User: The target is a histidine phosphatase family protein from Propionibacteriaceae: MKRLYLIRHAEAEFMGRGRGDHGRVLTDEGHAQARHLGELLADAHITVVLHSTADRATQTAQGMGLSADLRPVEELYNAGTMGLLSVVADLEDAVEVAALVAHAPGVPALVDELAGPDPDPHAAASVLHHYPTATVAGIEFSGSWADLDGSRLFWAARG

The starting design is a 64-residue minibinder: MEMTLEELEEKNRDLLDLMLDYASVISENPGNPGEVDIDKVIRAYAATAEEFIETYEKIKEKLQ

Predicted starting complex, target first:
Amino acid sequence: MKRLYLIRHAEAEFMGRGRGDHGRVLTDEGHAQARHLGELLADAHITVVLHSTADRATQTAQGMGLSADLRPVEELYNAGTMGLLSVVADLEDAVEVAALVAHAPGVPALVDELAGPDPDPHAAASVLHHYPTATVAGIEFSGSWADLDGSRLFWAARG
Amino acid sequence: MEMTLEELEEKNRDLLDLMLDYASVISENPGNPGEVDIDKVIRAYAATAEEFIETYEKIKEKLQ
Repeated sequence: MKRLYLIRHAEAEFMGRGRGDHGRVLTDEGHAQARHLGELLADAHITVVLHSTADRATQTAQGMGLSADLRPVEELYNAGTMGLLSVVADLEDAVEVAALVAHAPGVPALVDELAGPDPDPHAAASVLHHYPTATVAGIEFSGSWADLDGSRLFWAARG
Repeated sequence: MEMTLEELEEKNRDLLDLMLDYASVISENPGNPGEVDIDKVIRAYAATAEEFIETYEKIKEKLQ
């Protein structure tokens, strides 16, 4: 059974330091949130982190401090659910557990799509109507990365 | 409402960040019907702005 952890980047400054939206960086609280996400995910066995190239997503992925292959992917910037799924589909079969750090609305929309008919009730209550910065949702599935068949929302947390 | 001032302020920071994410999507896809359903994002932006206004009014009440 494979697992995908879907993360909305941590709290970011509202202005992009002269480089527009793509250049918005994490706040001090955002950096603390990223470290806390890393603590929450320490035992998840994540070996790959896909992340948007936006500074705030890069800093979130780096700030988690996981022993994982960090893979910046430009297509994750402002991606909708199909764009997110397309990137996930390229993961190698040998990868069992991955994380993806990206943006709203795509990330929460994908969680809603993958939650399944019988999600964990605590996780569902936490994330299906509210997905603030530094929110993580755990999706488990029996299919391949190209076909997330039998997917289920099993866990959620806030960094 | 039962939220503290600090909780309301945190919520408004998140709502503002969310509006910025929506604005970024809209600005890259102004009328493009492709992967992203722009009509839904525009409506979500408007709904988020209304929630921001409501939360802002509660903050003002607590500061009086």

How does it sit on the target?

Advisor: Every structure and outcome here is a computed prediction, with no laboratory measurement behind it. The binder's first helix supplies most of the interface. Its Asp14, Asp17 and Asp21 all form salt bridges with target Arg8; Asp17 also reaches target Arg24, and binder Asp21 reaches target Arg24 and Arg56. Binder Arg13, Leu16 and Leu20 gather around target Phe14. Farther along, binder Ser24, Val25 and Glu28 meet target Asn78, and binder Tyr22 rests against target Pro105.

User: Any binding benefit from V41T in the binder?

Advisor: No predicted benefit, and no harm. Val41, in the second helix, only grazes target Pro105, and threonine makes no lasting contact, so little is at stake. The starting design remains the parent sequence, the one each variant is built on and compared with.

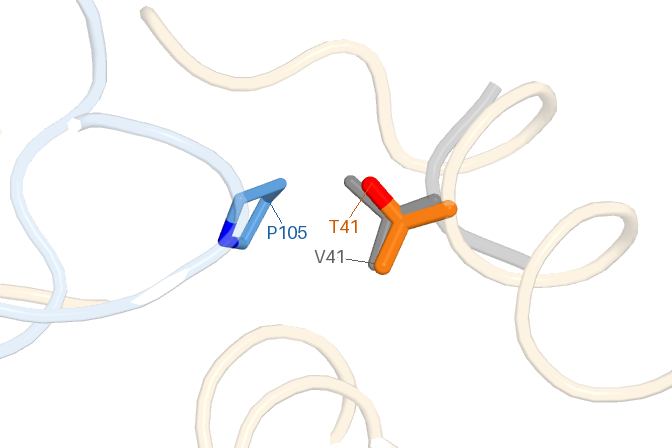
V41T near target Pro105, with the old side chain gray, the new one orange and the target's residues blue. In every panel, a dashed line is a polar contact in that particular model; the text goes by what most predictions agree on, which may be fewer bonds.

User: Give me a call on E35R: keep, cut, or indifferent?

Advisor: Indifferent; predicted binding is flat. Glu35, in the binder's loop, hydrogen-bonds to the backbone of target Gly80 and Gly83 and touches Met82. Arginine gives up these contacts, which suggests they contribute little. The parent sequence retains Glu35.

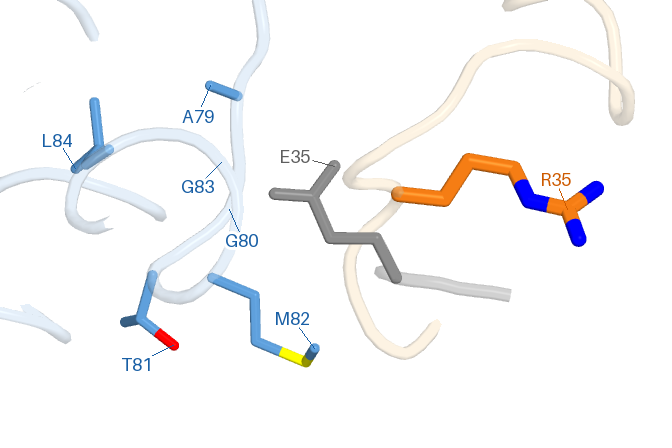
E35R beside the target stretch from Ala79 to Leu84.

User: Does the D21E variant weaken or strengthen the association with the target?

Advisor: It strengthens it greatly in the prediction, and becomes the parent sequence. Binder Asp21 pairs with target arginines but also lies near the target's own negatively charged Asp21. Glutamate, one methylene longer, sheds that repulsion and the bridge to target Arg24 while holding Arg8 and Arg56. It adds hydrogen bonds to target His9, His103 and the Ala104 backbone. The extra reach probably seats the carboxylate better among these arginines and histidines, a setting well suited to an anion.

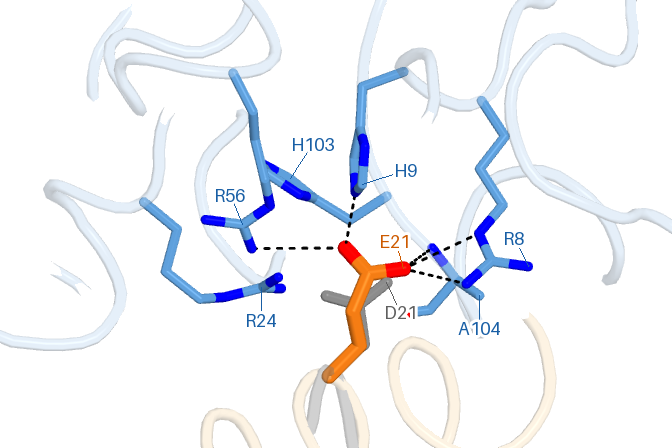
D21E among target Arg8, His9, Arg24, Arg56, His103 and Ala104.

User: Pick the word for the V25F/E28A/V41T variant's binding: stronger or weaker?

Advisor: Stronger, as modelled, and all three substitutions join the parent sequence. Where Val25 touches only target Asn78, Phe25 spreads across Asn78, Ala79, Gly80 and Pro105, and its backbone hydrogen-bonds to Asn78. Ala28 settles against that same asparagine and Thr41 brushes target Pro105, while binder Ser24 loses its hydrogen bond to target Tyr77. The ring's wider coverage is a plausible cause, though this variant doesn't isolate it.

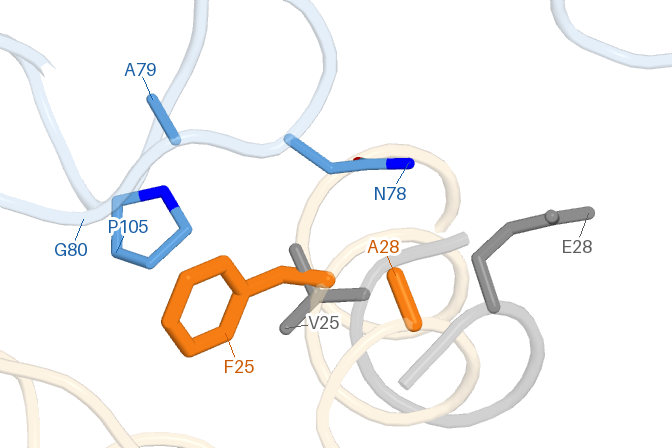
V25F and E28A with target Asn78, Ala79, Gly80 and Pro105.

User: Which direction does binding move with F25Y?

Advisor: Nowhere; it is predicted to stay flat. Tyrosine covers the same target patch and preserves the backbone hydrogen bond to Asn78. Its hydroxyl finds no new partner, so the shared ring seems to be what counts. Phe25 stays.

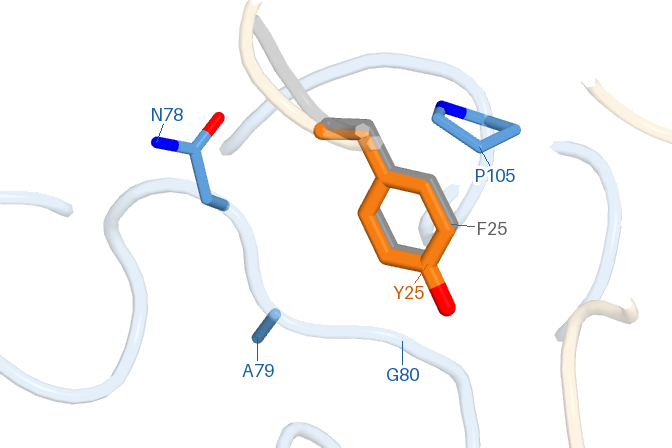
F25Y against target Asn78, Ala79, Gly80 and Pro105.

User: Does R13Y bring any binding benefit?

Advisor: Neither benefit nor harm is predicted, so Arg13 stays. Tyrosine trades the salt bridge with target Glu11 for simple contact, still touches target Phe14 and hydrogen-bonds to the Ala12 backbone. Elsewhere, binder Thr41 gains contact with target Pro105 and binder Leu20 loses it with target Arg24. These exchanges may cancel out.

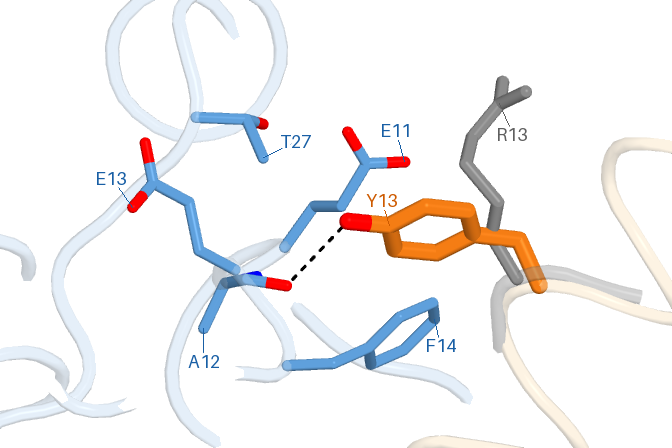
R13Y near target Glu11, Ala12 and Phe14.

User: Keep, cut, or indifferent on P30I/Y45F?

Advisor: Keep; predicted binding improves, and this becomes the parent sequence. Neither position 30 in the loop nor 45 in the second helix holds a contact with the target, before or after, so direct contacts don't explain the gain. Elsewhere, binder Val36 now meets target Met82, and binder Asp37 hydrogen-bonds to the side chain and backbone of target Thr81. The loop and second helix may settle differently, through either substitution or both.

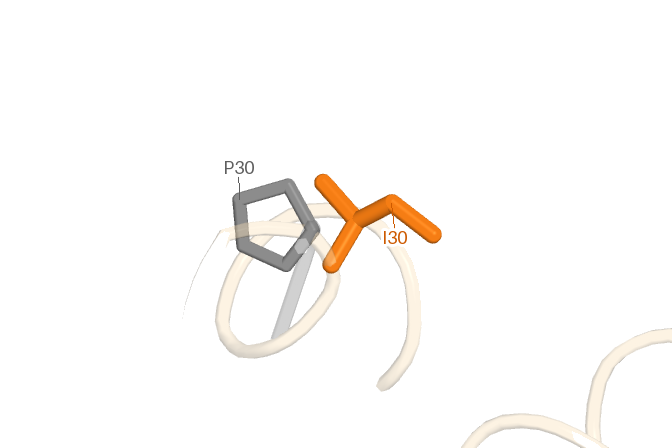
P30I, with no target residue close enough to be drawn.

User: Does D17M weaken or strengthen the association?

Advisor: It weakens it sharply in the prediction. Asp17 bridges target Arg8 and Arg24, whereas uncharged methionine only leans on target Phe14. Some other contacts also go, including binder Val36 with target Met82. Hydrophobic contact appears a poor replacement for an acid beside these arginines, and Asp17 stays.

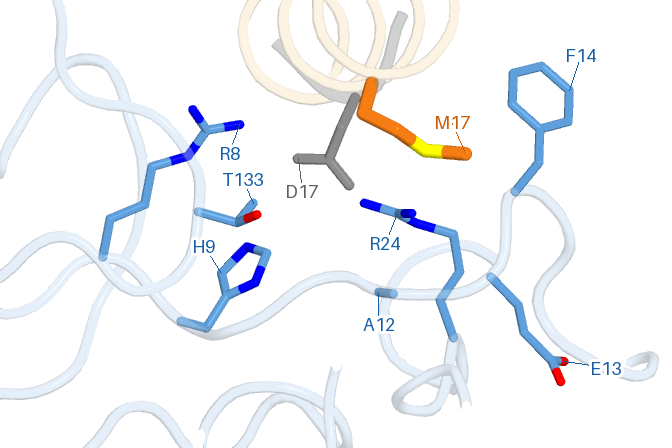
D17M with target Arg8, Phe14 and Arg24.

User: Stronger or weaker binding for L20Q/F25L?

Advisor: Much weaker, as computed, so neither is carried forward. Gln20 retains leucine's contacts with target Phe14 and Arg24 and adds a hydrogen bond to the Phe14 backbone. Leu25 still reaches target Asn78 and Pro105 but leaves Ala79 and Gly80 uncovered, and binder Asn29 loses its hydrogen bond to the Asn78 backbone. Losing the ring is a likely cost, though the polar residue at 20 may share the blame.

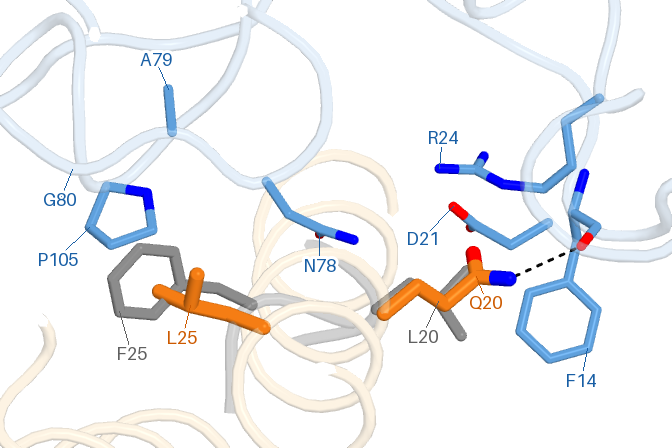
L20Q and F25L with target Phe14, Arg24, Asn78 to Gly80, and Pro105.

User: Which way does binding move with D14E/T41V/T48I?

Advisor: Predicted binding stays level, and the parent sequence is unchanged. Glu14 loses aspartate's salt bridge to target Arg8, but holds on to target Pro132 and the Thr133 backbone and adds a hydrogen bond to that threonine's side chain. Val41 only skims target Pro105, and position 48 stays off the interface. The links from binder Val36 and Asp37 to target Met82 and Thr81 loosen without evident net cost.

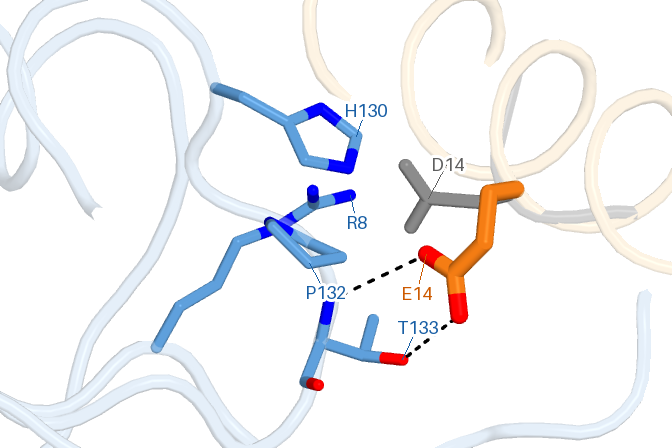
D14E with target Arg8, His130, Pro132 and Thr133.

User: Any binding benefit from D14E/L16F/D39E?

Advisor: No benefit and no harm are expected, so none is adopted. Glu14 makes the same trade, and binder Val36 and Asp37 lose the same links. Phe16 lies against target Phe14 as leucine does, apparently gaining nothing from its size. Position 39 doesn't engage the target with either acid.

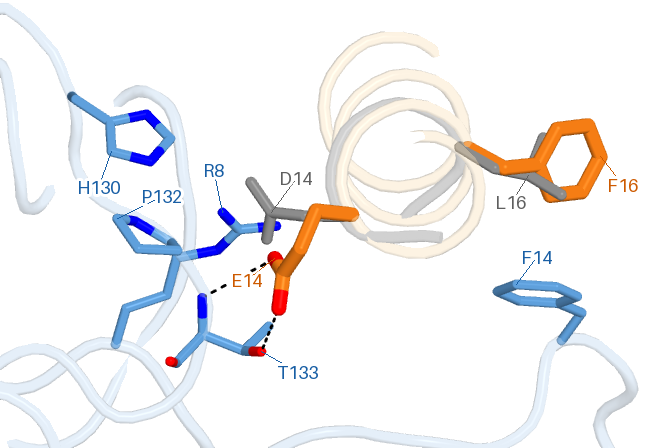
D14E and L16F with target Arg8, Phe14, Pro132 and Thr133.

User: Your call on F25L/D37T: keep, cut, or indifferent?

Advisor: Cut; predicted binding worsens greatly. Leu25 again uncovers target Ala79 and Gly80, and here also loses its backbone hydrogen bond to target Asn78, from which binder Ala28 and Asn29 lose contacts too. Thr37 drops aspartate's bonds to target Thr81. Those bonds vanish harmlessly in the previous two variants, so suspicion falls mainly on Leu25, though it isn't tested alone.

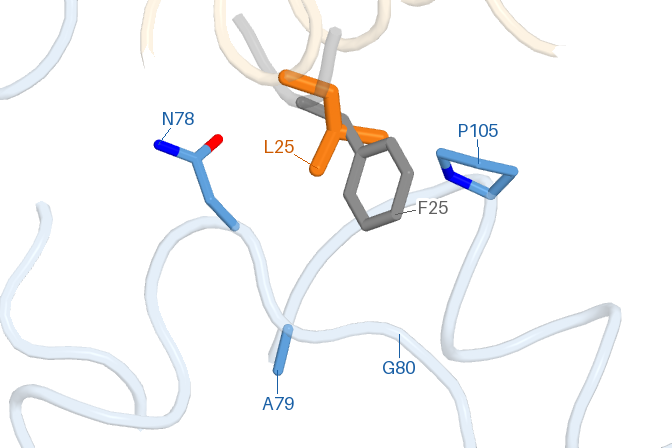
F25L beside target Asn78, Ala79, Gly80 and Pro105.

User: Does D14M/L18E/A28Q weaken or strengthen the association?

Advisor: It weakens the modelled association severely and is set aside. Met14 still touches target Pro132 but loses the Arg8 salt bridge and the hydrogen bond to the Thr133 backbone. Glu18, like leucine, hardly reaches the target, so it adds a charge with no firm partner. Gln28 touches target Tyr77 and hydrogen-bonds to Asn78, while binder Phe25 loses its own bond there. Binder Glu10 also ends up near target Glu11, a likely repulsion. Any of the three substitutions could contribute.

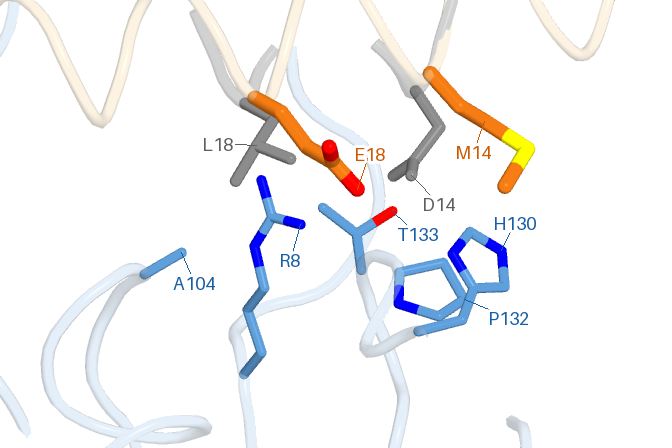
D14M and L18E with target Arg8, Ala104, His130, Pro132 and Thr133.

User: Pick the word for D14E alone: stronger or weaker?

Advisor: Neither; predicted binding is about equal, and Asp14 stays. Glutamate again exchanges the bridge to target Arg8 for an extra hydrogen bond to target Thr133. That salt bridge therefore looks dispensable, at least when another polar contact replaces it.

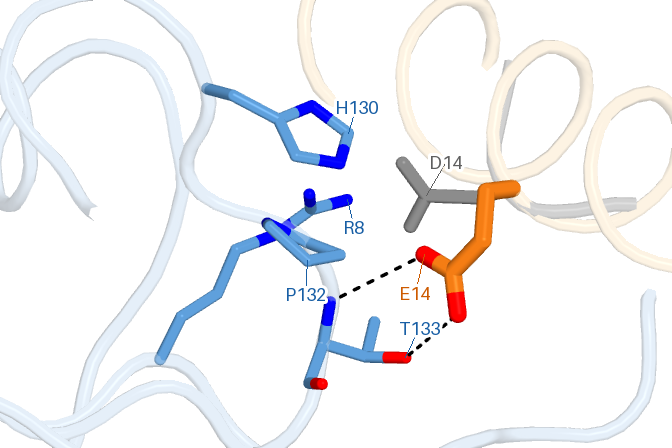
D14E near target Arg8, Pro132 and Thr133.

User: Which direction does binding take with E21Q?

Advisor: Steeply downward in the prediction, so Glu21 stays. Glutamine has nearly the same shape and still fits against target His9, His103 and Ala104. Being neutral, it forms no salt bridges with target Arg8 and Arg56, and the hydrogen bond to His103 goes too. Together with D21E, this suggests that the site needs both reach and negative charge.

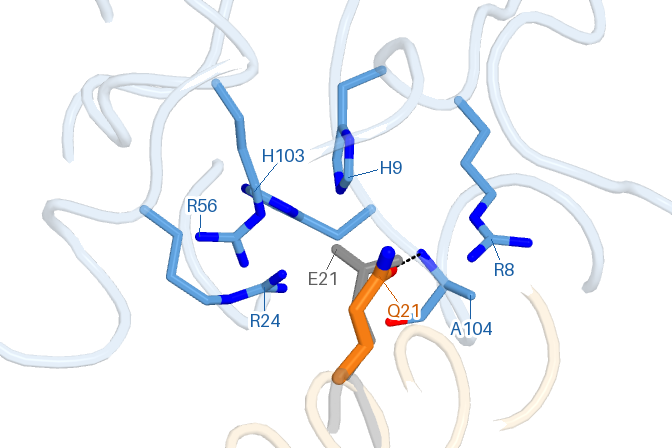
E21Q among target Arg8, His9, Arg56, His103 and Ala104.

User: Is there a binding benefit from D17Q/L20E/V36I?

Advisor: None. It's a predicted liability, and the parent sequence stands. Gln17 gives up the bridges to target Arg8 and Arg24 for contacts with Ala12 and Thr133. Glu20 picks up target Arg24 and bonds to the Met15 backbone, while Ile36 touches target Met82 as valine does. Binder Glu21, meanwhile, loses target Arg56 and His103. Moving the acid from 17 to 20 may compensate only partly while unsettling Glu21.

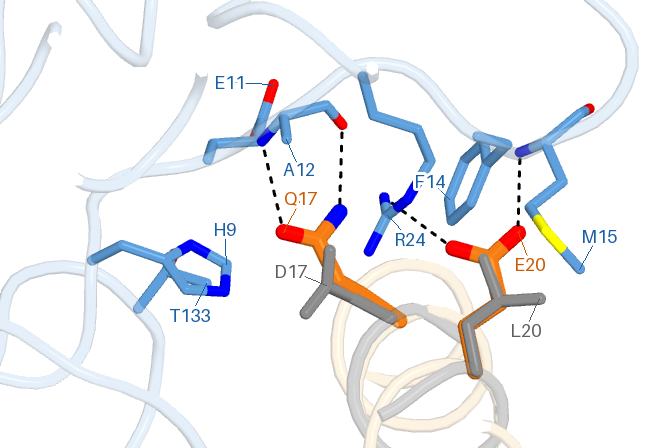
D17Q and L20E with target Ala12, Phe14, Met15, Arg24 and Thr133.

User: Keep, cut, or indifferent for V36I/D37Q?

Advisor: Indifferent; computed binding is flat, and neither is adopted. Ile36 leaves target Met82 and just grazes Thr81, while Gln37 reproduces aspartate's hydrogen bonds to that threonine. An amide seems to serve as well as an acid here, which makes sense for an uncharged partner.

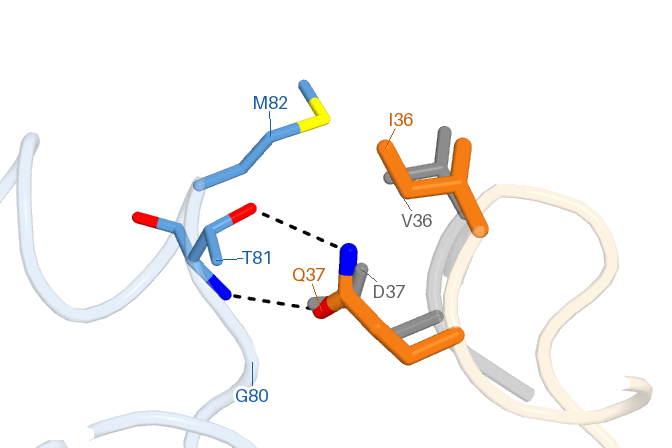
V36I and D37Q beside target Gly80, Thr81 and Met82.

User: Does L20K/Y22K weaken or strengthen the association?

Advisor: It is predicted to weaken it greatly. Lys20 maintains leucine's contacts and hydrogen-bonds to the backbone of target Phe14, but puts a positive charge beside target Arg24. Lys22 loses tyrosine's contact with target Pro105. Repulsion and lost ring packing are both plausible costs, and this variant can't separate them.

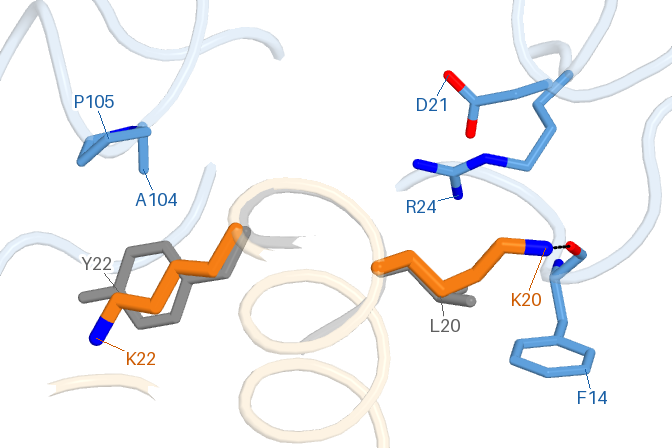
L20K and Y22K with target Phe14, Asp21, Arg24, Ala104 and Pro105.

User: Which design comes out best overall?

Advisor: The one carrying D21E/V25F/E28A/P30I/V41T/Y45F: MEMTLEELEEKNRDLLDLMLEYASFISANIGNPGEVDIDKTIRAFAATAEEFIETYEKIKEKLQ

It is predicted to bind far better than the starting design, and its interface is modelled with confidence.

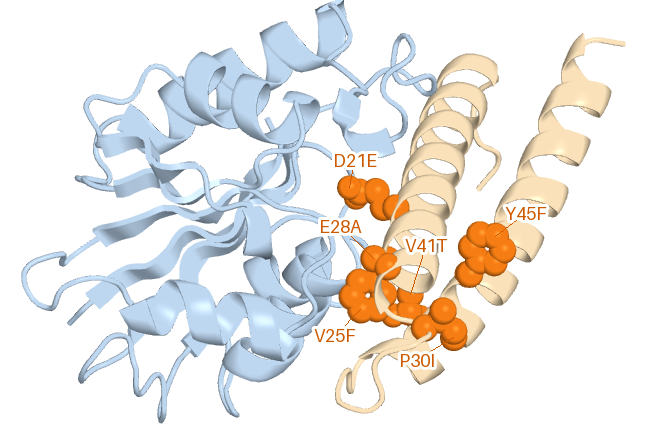
The final complex, with the target pale blue, the binder pale orange and the side chains that differ from the start as orange spheres.

User: What does this target want from a binder?

Advisor: Above all, the predictions favor acids on the first helix facing the target's arginines. Binder position 21 wants glutamate, which reaches target His9 and His103 while pairing with Arg8 and Arg56. Position 17 does best with aspartate, bridging target Arg8 and Arg24, and position 14 accepts either acid beside target Thr133.

They also favor nonpolar cover around those charges: phenylalanine or tyrosine at binder position 25 over target Asn78 to Gly80, leucine at 20 and leucine or phenylalanine at 16 against target Phe14, and tyrosine at 22 against target Pro105. Binder Ile30 and Phe45 help when introduced together, apparently indirectly, while positions 13, 35, 36 and 41 tolerate the alternatives tried, and 37 accepts glutamine.

The clearest things to avoid are neutralizing binder position 17 or 21 and shortening Glu21. On evidence from combined substitutions only, the predictions also disfavor leucine at 25, lysines at 20 and 22, and the D14M/L18E/A28Q set.